The surface of the cyanobacterial DNA element excision controlling factor XisI that this antibody Fv covers is mostly helical, bordered by loops and a little strand. Both the structures and the verdicts here come from computation, and no affinity was measured.

The target sequence: MDKLTEYSAIIRRILAEYVQLCNHRPNQDIETFLIVDEPNGHYIWMNLGWQKGDRITGMTVYIRLQNGKICIEEDWTENGIANDLVGAGINKEDIVLAFHEPKMRQYTDFAAAS

The starting Fv: VH: QVQLVQSGAEVKKPGASVKVSCKASGYTFTDYNMHWVRQAPGQGLEWMGFINPFTGYTKYHQNFKDRVTMTRDTSISTAYMELSRLRSDDTAVYYCARGTFISSGLDLLAYWGQGTTVTVSS VL: DIVMSQSPSSLSASVGDRVTITCKSSQSVFNVVLNTDLLAWYQQKPGKSPKLLIYWAFIRASGVPDRFSGSGSGTDFTLTISSLQPEDFATYYCQQSYNLLTFGQGTKLEIK

Here is the predicted structure of the unmutated complex.
Amino acid sequence: MDKLTEYSAIIRRILAEYVQLCNHRPNQDIETFLIVDEPNGHYIWMNLGWQKGDRITGMTVYIRLQNGKICIEEDWTENGIANDLVGAGINKEDIVLAFHEPKMRQYTDFAAAS
Amino acid sequence: QVQLVQSGAEVKKPGASVKVSCKASGYTFTDYNMHWVRQAPGQGLEWMGFINPFTGYTKYHQNFKDRVTMTRDTSISTAYMELSRLRSDDTAVYYCARGTFISSGLDLLAYWGQGTTVTVSS
Amino acid sequence: DIVMSQSPSSLSASVGDRVTITCKSSQSVFNVVLNTDLLAWYQQKPGKSPKLLIYWAFIRASGVPDRFSGSGSGTDFTLTISSLQPEDFATYYCQQSYNLLTFGQGTKLEIK
């Protein structure tokens, strides 16, 4: 299995597990979806619903697989989705925290360029 | 019927190494992390770390990272835990336990092996 | 490490009693994204492997009797056995999975 195919499989699996966990929550008016554009390398954990009368619509995580790098564009998870990806065996040098300005990325253990 | 079957009891001298096996059946071995937990006589449970059997990635608790090695053989659905430079306070029952998620921060340990008693004495 | 403190360390009770065991974490184990506390309870009988009873603070694992229930949030959690049965005499452990995994020291439940 080449690196791109392996990374895609790991990203999909981690996001799918979170989606399953979110939909396992009892007494929720929130639907959670995994949206994938495989040819263009987009992976989105999306939420739709209602919480205490407020409309919930938006993504919790948005990942792009670009040029052999995993670019995290949106991440609202408490532990950081990058840490979950590393825990699943993805090389931290291949992960870009794209929600950081490029100049700030050099102060992390992750890649500075996408 | 998830089943985890561990290797038999071991008696070791201080300074030796021990390698405990955990053979998995009833599920796709590479789909779940395998955790190792030990319990000294009369004591509580102590988490040691996990291995992702798909990639071979490991995460060890700080107390063990210099002495523990976790490996697997996917062809026989078996995980291994090796603890080196054994001391008398390493005497314990060692359990393998299957996780439910790729990330250790979310894992539930619903399926446990029967345990392997390791005795370290001079 | 997140420290998990259980009380009491041991407890004597009779069949039919209502029993409560508490667990406190050194920091919150609440996961905002999952909107749940990453706190589990295990039962262990002598010479046996631990058995998962409760996860996410209050959800019973498959096959666990209704007399077992979990409650609490944030840092303070309780396992309740509403009517103690002979097979419930065991040691009980709480466990957090918010950051790595750590177990409480255990609560031994003995017959009076």

Numbering runs sequentially along each chain. Antibody residues are marked heavy or light, and unmarked ones belong to XisI. Each mutant is made from the parent, the best design so far, and compared with it.

We begin with heavy S103→V in CDR-H3, where the serine hydrogen-bonds to D84. Given this mutation, the mutant is expected to surpass the parent in binding XisI, and it takes over as parent. The valine rests against I14 and Y18 while its backbone bonds to E17. Covering nonpolar helix surface probably outweighs the lost polar contact, though contacts also shift elsewhere: light L34 gains Y18 and W45, and heavy D31 loses its salt bridge to R13.

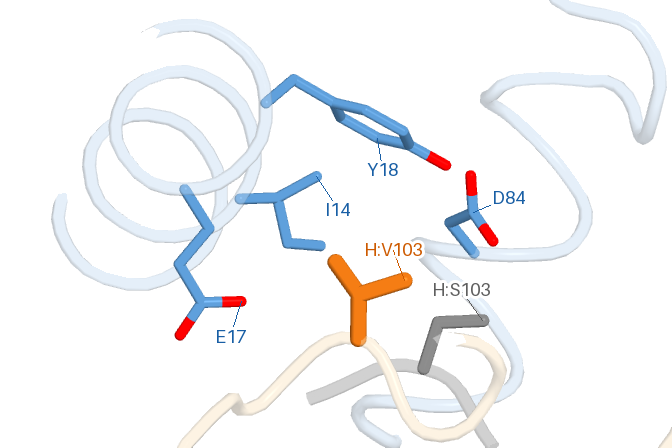
Heavy S103→V beside I14, E17, Y18 and D84, with the old side chain gray, the new one orange and target residues blue. Only one of the repeated predictions is pictured each time, with dashes for its possible hydrogen bonds; the text counts only contacts that most of the models share.

Light N35→D alters a CDR-L1 asparagine that lies against R25 and bonds to it through the backbone. The mutant is predicted to bind about as well, so the parent stays. The aspartate still touches R25, but the hydrogen bond goes and no salt bridge forms, so the charge seems to buy nothing.

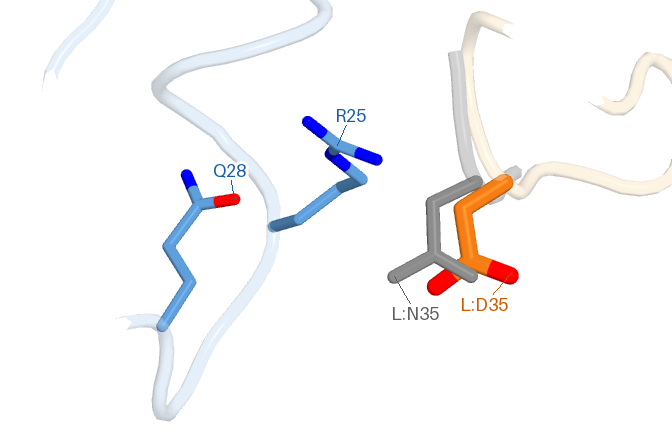
Light N35→D with target R25 and Q28.

Heavy F101→N replaces a CDR-H3 ring that covers E17 and L21. Here the computed binding verdict is strongly unfavorable. The mutant cannot be placed reliably on the target, leaving no new contacts to read. A small polar amide is presumably a poor substitute for a ring over leucine.

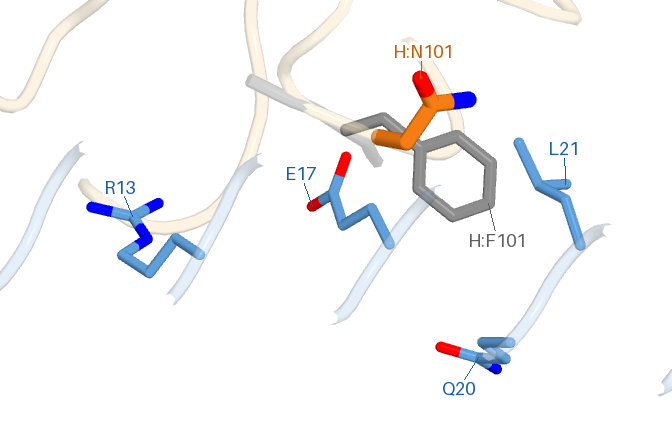
Heavy F101→N with target R13, E17, Q20 and L21.

Heavy Y57→W enlarges the CDR-H2 ring lying across V86, G87 and G89. With tryptophan, binding is expected to fall short of the parent's. The indole meets the same residues, while light L34 loses W45. The bigger ring may sit less comfortably on this glycine-rich patch, but the local contacts do not show why.

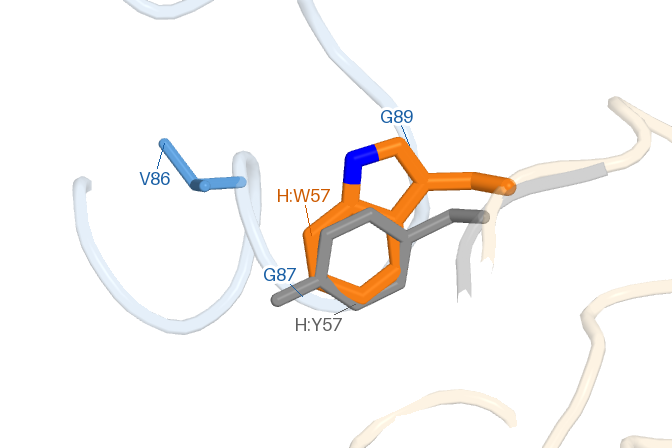
Heavy Y57→W with target V86, G87 and G89.

Heavy Y32→I changes a CDR-H1 tyrosine that only grazes R13. This mutant is predicted to bind far worse. Isoleucine grazes R13 too, but heavy I102 loses A88 and light L34 loses Y18 and W45, while other contacts appear, including the salt bridge from heavy D31 to R13. The tyrosine may therefore work indirectly, by supporting the loops around it.

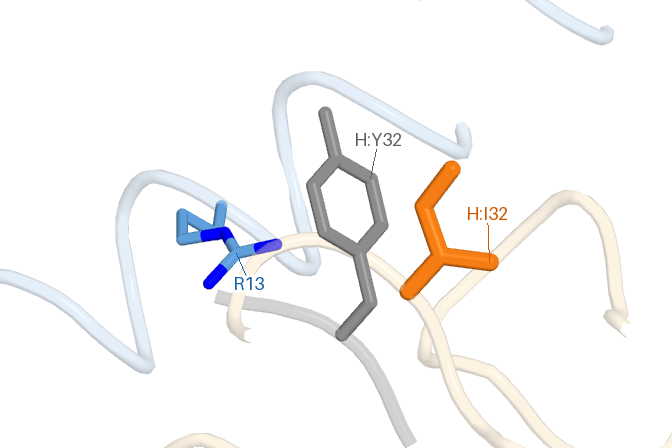
Heavy Y32→I with target R13.

Heavy F54→S removes a CDR-H2 ring that leans on M1 and E6. The modelled verdict on binding is neutral, and the phenylalanine is kept. Serine makes no lasting contact with XisI, which suggests that this packing near the target's N terminus is worth little.

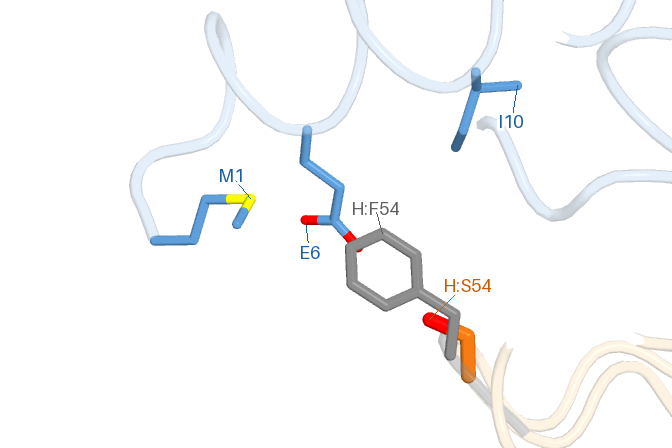
Heavy F54→S with target M1, E6 and I10.

Light W56→Q replaces the CDR-L2 tryptophan sitting on L21 and H24. Given glutamine, the mutant is expected to roughly equal the parent in binding, and is not carried forward. The new side chain merely brushes both residues; meanwhile heavy V103 gains D84 and light L34 loses W45. The large ring appears dispensable.

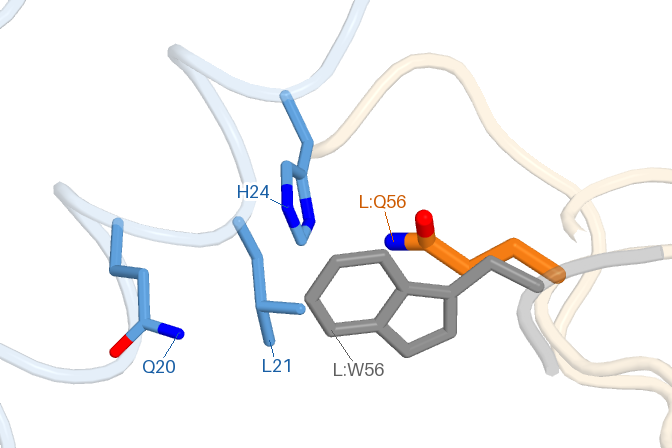
Light W56→Q with target Q20, L21 and H24.

Heavy Y57→R returns to the tyrosine over V86, G87 and G89. The arginine mutant is predicted to bind much more weakly, and it yields no trustworthy arrangement of the complex. Taken with the tryptophan result, this suggests that the patch prefers a flat, uncharged ring of about tyrosine's size.

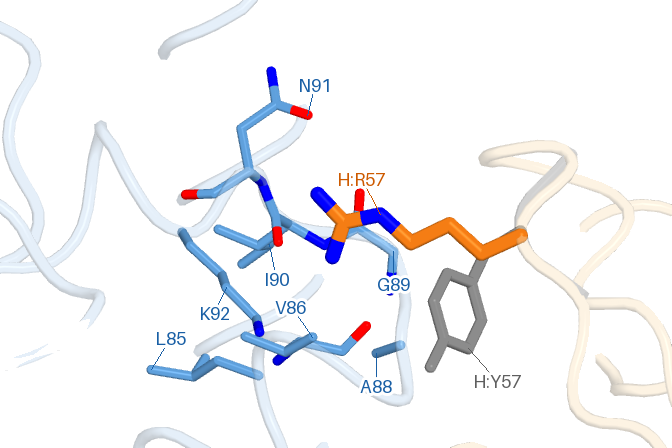
Heavy Y57→R laid onto the parent's pose, with target V86, A88, G89 and their neighbors.

Light V33→I lengthens a CDR-L1 valine that touches W45. For binding, the computed verdict is neutral, so valine stays. Isoleucine keeps W45 and also reaches W76. There seems to be room for the extra carbon, but little reward for it.

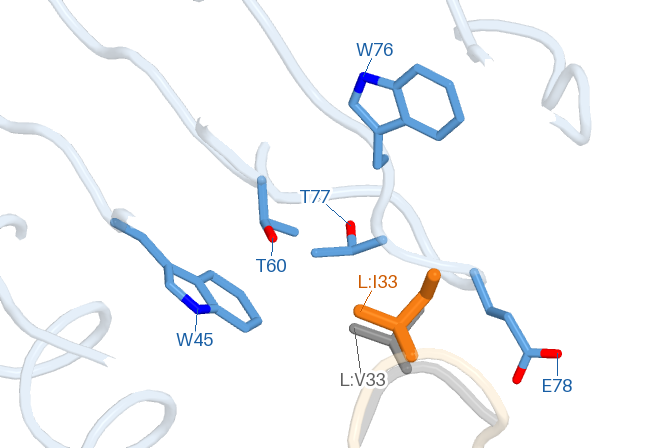
Light V33→I with target W45, T60, W76, T77 and E78.

Light N31→G strips the side chain from a CDR-L1 residue in glancing contact with E78. With glycine there, the mutant is expected to trail the parent in binding. That contact remains marginal and light V33 picks up E78, but light Y98 loses its hydrogen bond to E78 and light L34 leaves W45. The asparagine may help hold a loop shape that glycine loosens.

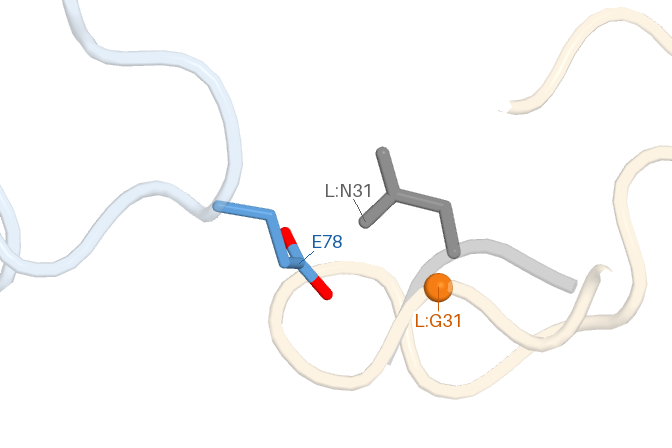
Light N31→G with target E78.

Light L34→V shortens the CDR-L1 leucine lodged against Y18, L21 and W45. The mutant is predicted to bind better and becomes the parent. Valine keeps Y18 and L21 and trades W45 for C22. Perhaps the compact side chain fits the helix more neatly, although the exchange alone does not establish the cause.

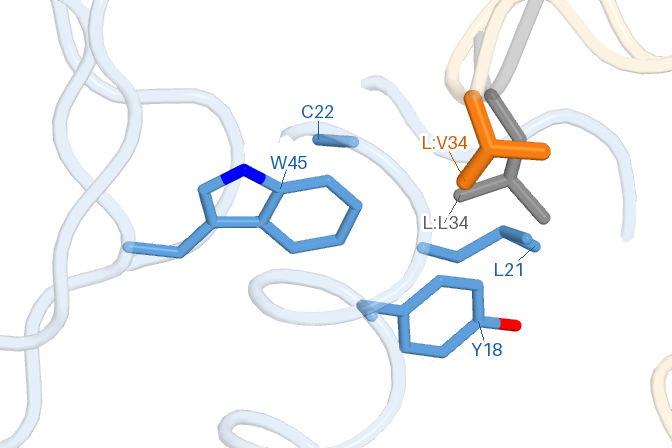
Light L34→V with target Y18, L21, C22 and W45.

Further along that loop, light T36→I replaces a threonine that touches H24. The predicted binding verdict is favorable, and this mutation is carried forward too. Isoleucine settles on L21 instead, while light V33 gains E78 and light V34 gives up C22. The likely benefit is added aliphatic cover for the leucine.

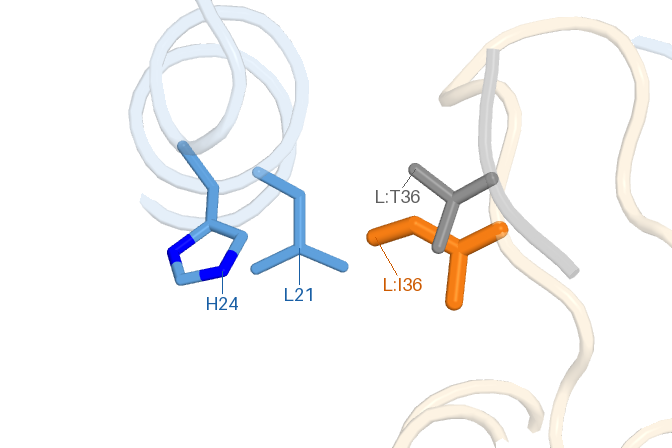
Light T36→I with target L21 and H24.

Heavy G105→R puts a long, charged side chain on a CDR-H3 position with no persistent target contact. The mutant is expected to fall far short of the parent in binding. Arginine lies against E74, D75 and W76, with a salt bridge to E74 and a main-chain hydrogen bond to D75. But the Fv shifts, and light V33 and light Y98 both lose E78. Making room for arginine apparently costs more than its contacts return.

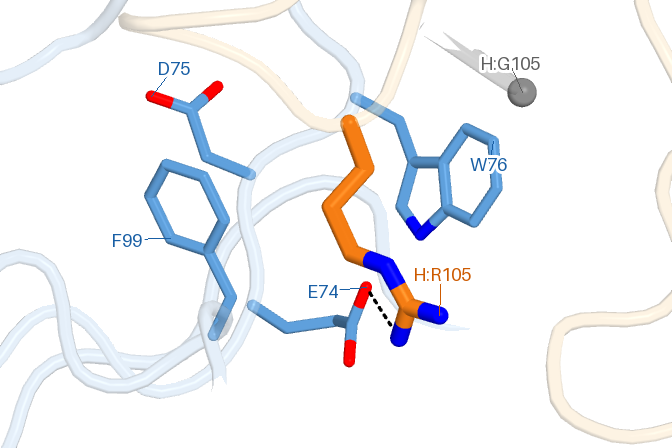
Heavy G105→R with the parent laid onto the new pose, showing target E74, D75, W76 and F99.

Light I36→Y exchanges the isoleucine on L21 for an aromatic ring. In the model this mutant binds worse. Tyrosine leaves L21 to lie against H24 and R25, hydrogen-bonding to H24, and the light chain loses some packing on E78. Since threonine and tyrosine both contact H24 and both trail isoleucine, covering L21 seems the better use of this position.

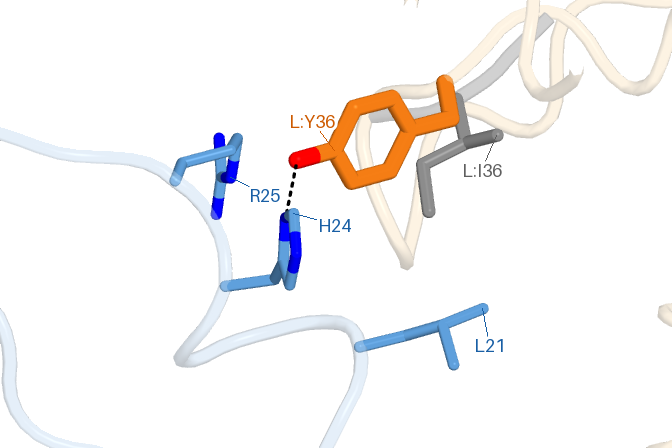
Light I36→Y with target L21, H24 and R25.

Heavy D31→G removes the side chain of a CDR-H1 aspartate whose backbone bonds to R13. The computed binding verdict is neutral, and the parent stands. Glycine makes the same backbone bond, which probably explains why the carboxylate is not missed.

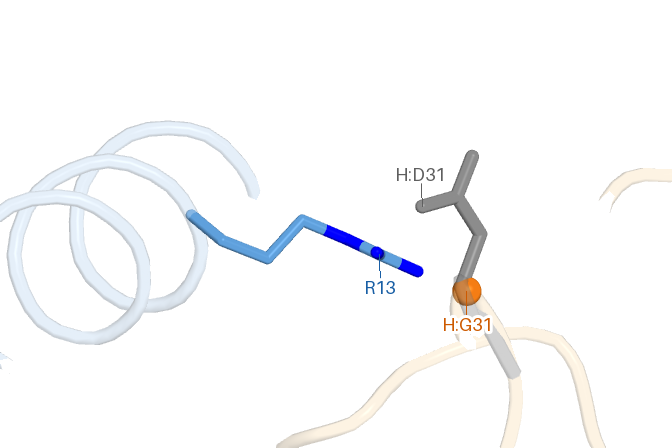
Heavy D31→G with target R13.

The best design in the series is heavy S103→V + light L34→V + light T36→I. It is predicted to bind far better than the starting Fv, and its interface is modelled with confidence.

Its sequence: VH: QVQLVQSGAEVKKPGASVKVSCKASGYTFTDYNMHWVRQAPGQGLEWMGFINPFTGYTKYHQNFKDRVTMTRDTSISTAYMELSRLRSDDTAVYYCARGTFIVSGLDLLAYWGQGTTVTVSS VL: DIVMSQSPSSLSASVGDRVTITCKSSQSVFNVVVNIDLLAWYQQKPGKSPKLLIYWAFIRASGVPDRFSGSGSGTDFTLTISSLQPEDFATYYCQQSYNLLTFGQGTKLEIK

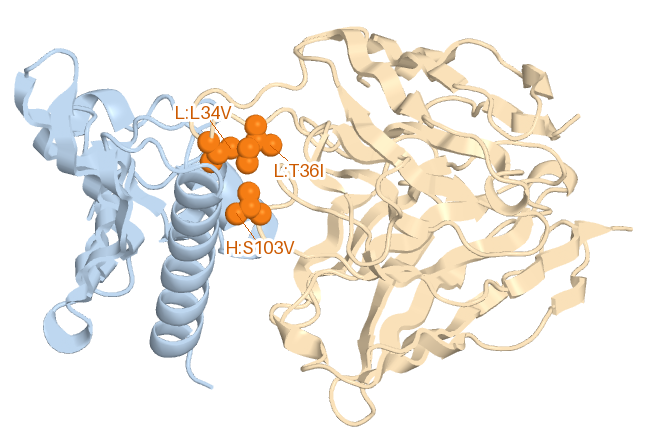
The whole final complex, with XisI pale blue, the Fv pale orange and the side chains that differ from the start as orange spheres.

What the predictions favor against XisI is compact, nonpolar cover along the helix bearing I14, Y18 and L21: valine at heavy 103 and light 34, isoleucine at light 36, and the ring of heavy F101. Around this core, backbone groups bond to R13 and E17, heavy Y57 lies across the stretch from V86 to G89, and light Y98 hydrogen-bonds to E78. Heavy Y32 and light N31 appear worth keeping despite their scant contact, whereas heavy D31, heavy F54 and light W56 each tolerate the smaller residue tried.

The predictions argue against a small polar residue at heavy 101, a larger ring or a positive charge at heavy 57, and a bulky aromatic at light 36. They also favor leaving heavy 105 as glycine, since the salt bridge that arginine offers there comes with a displaced Fv and lost contacts to E78.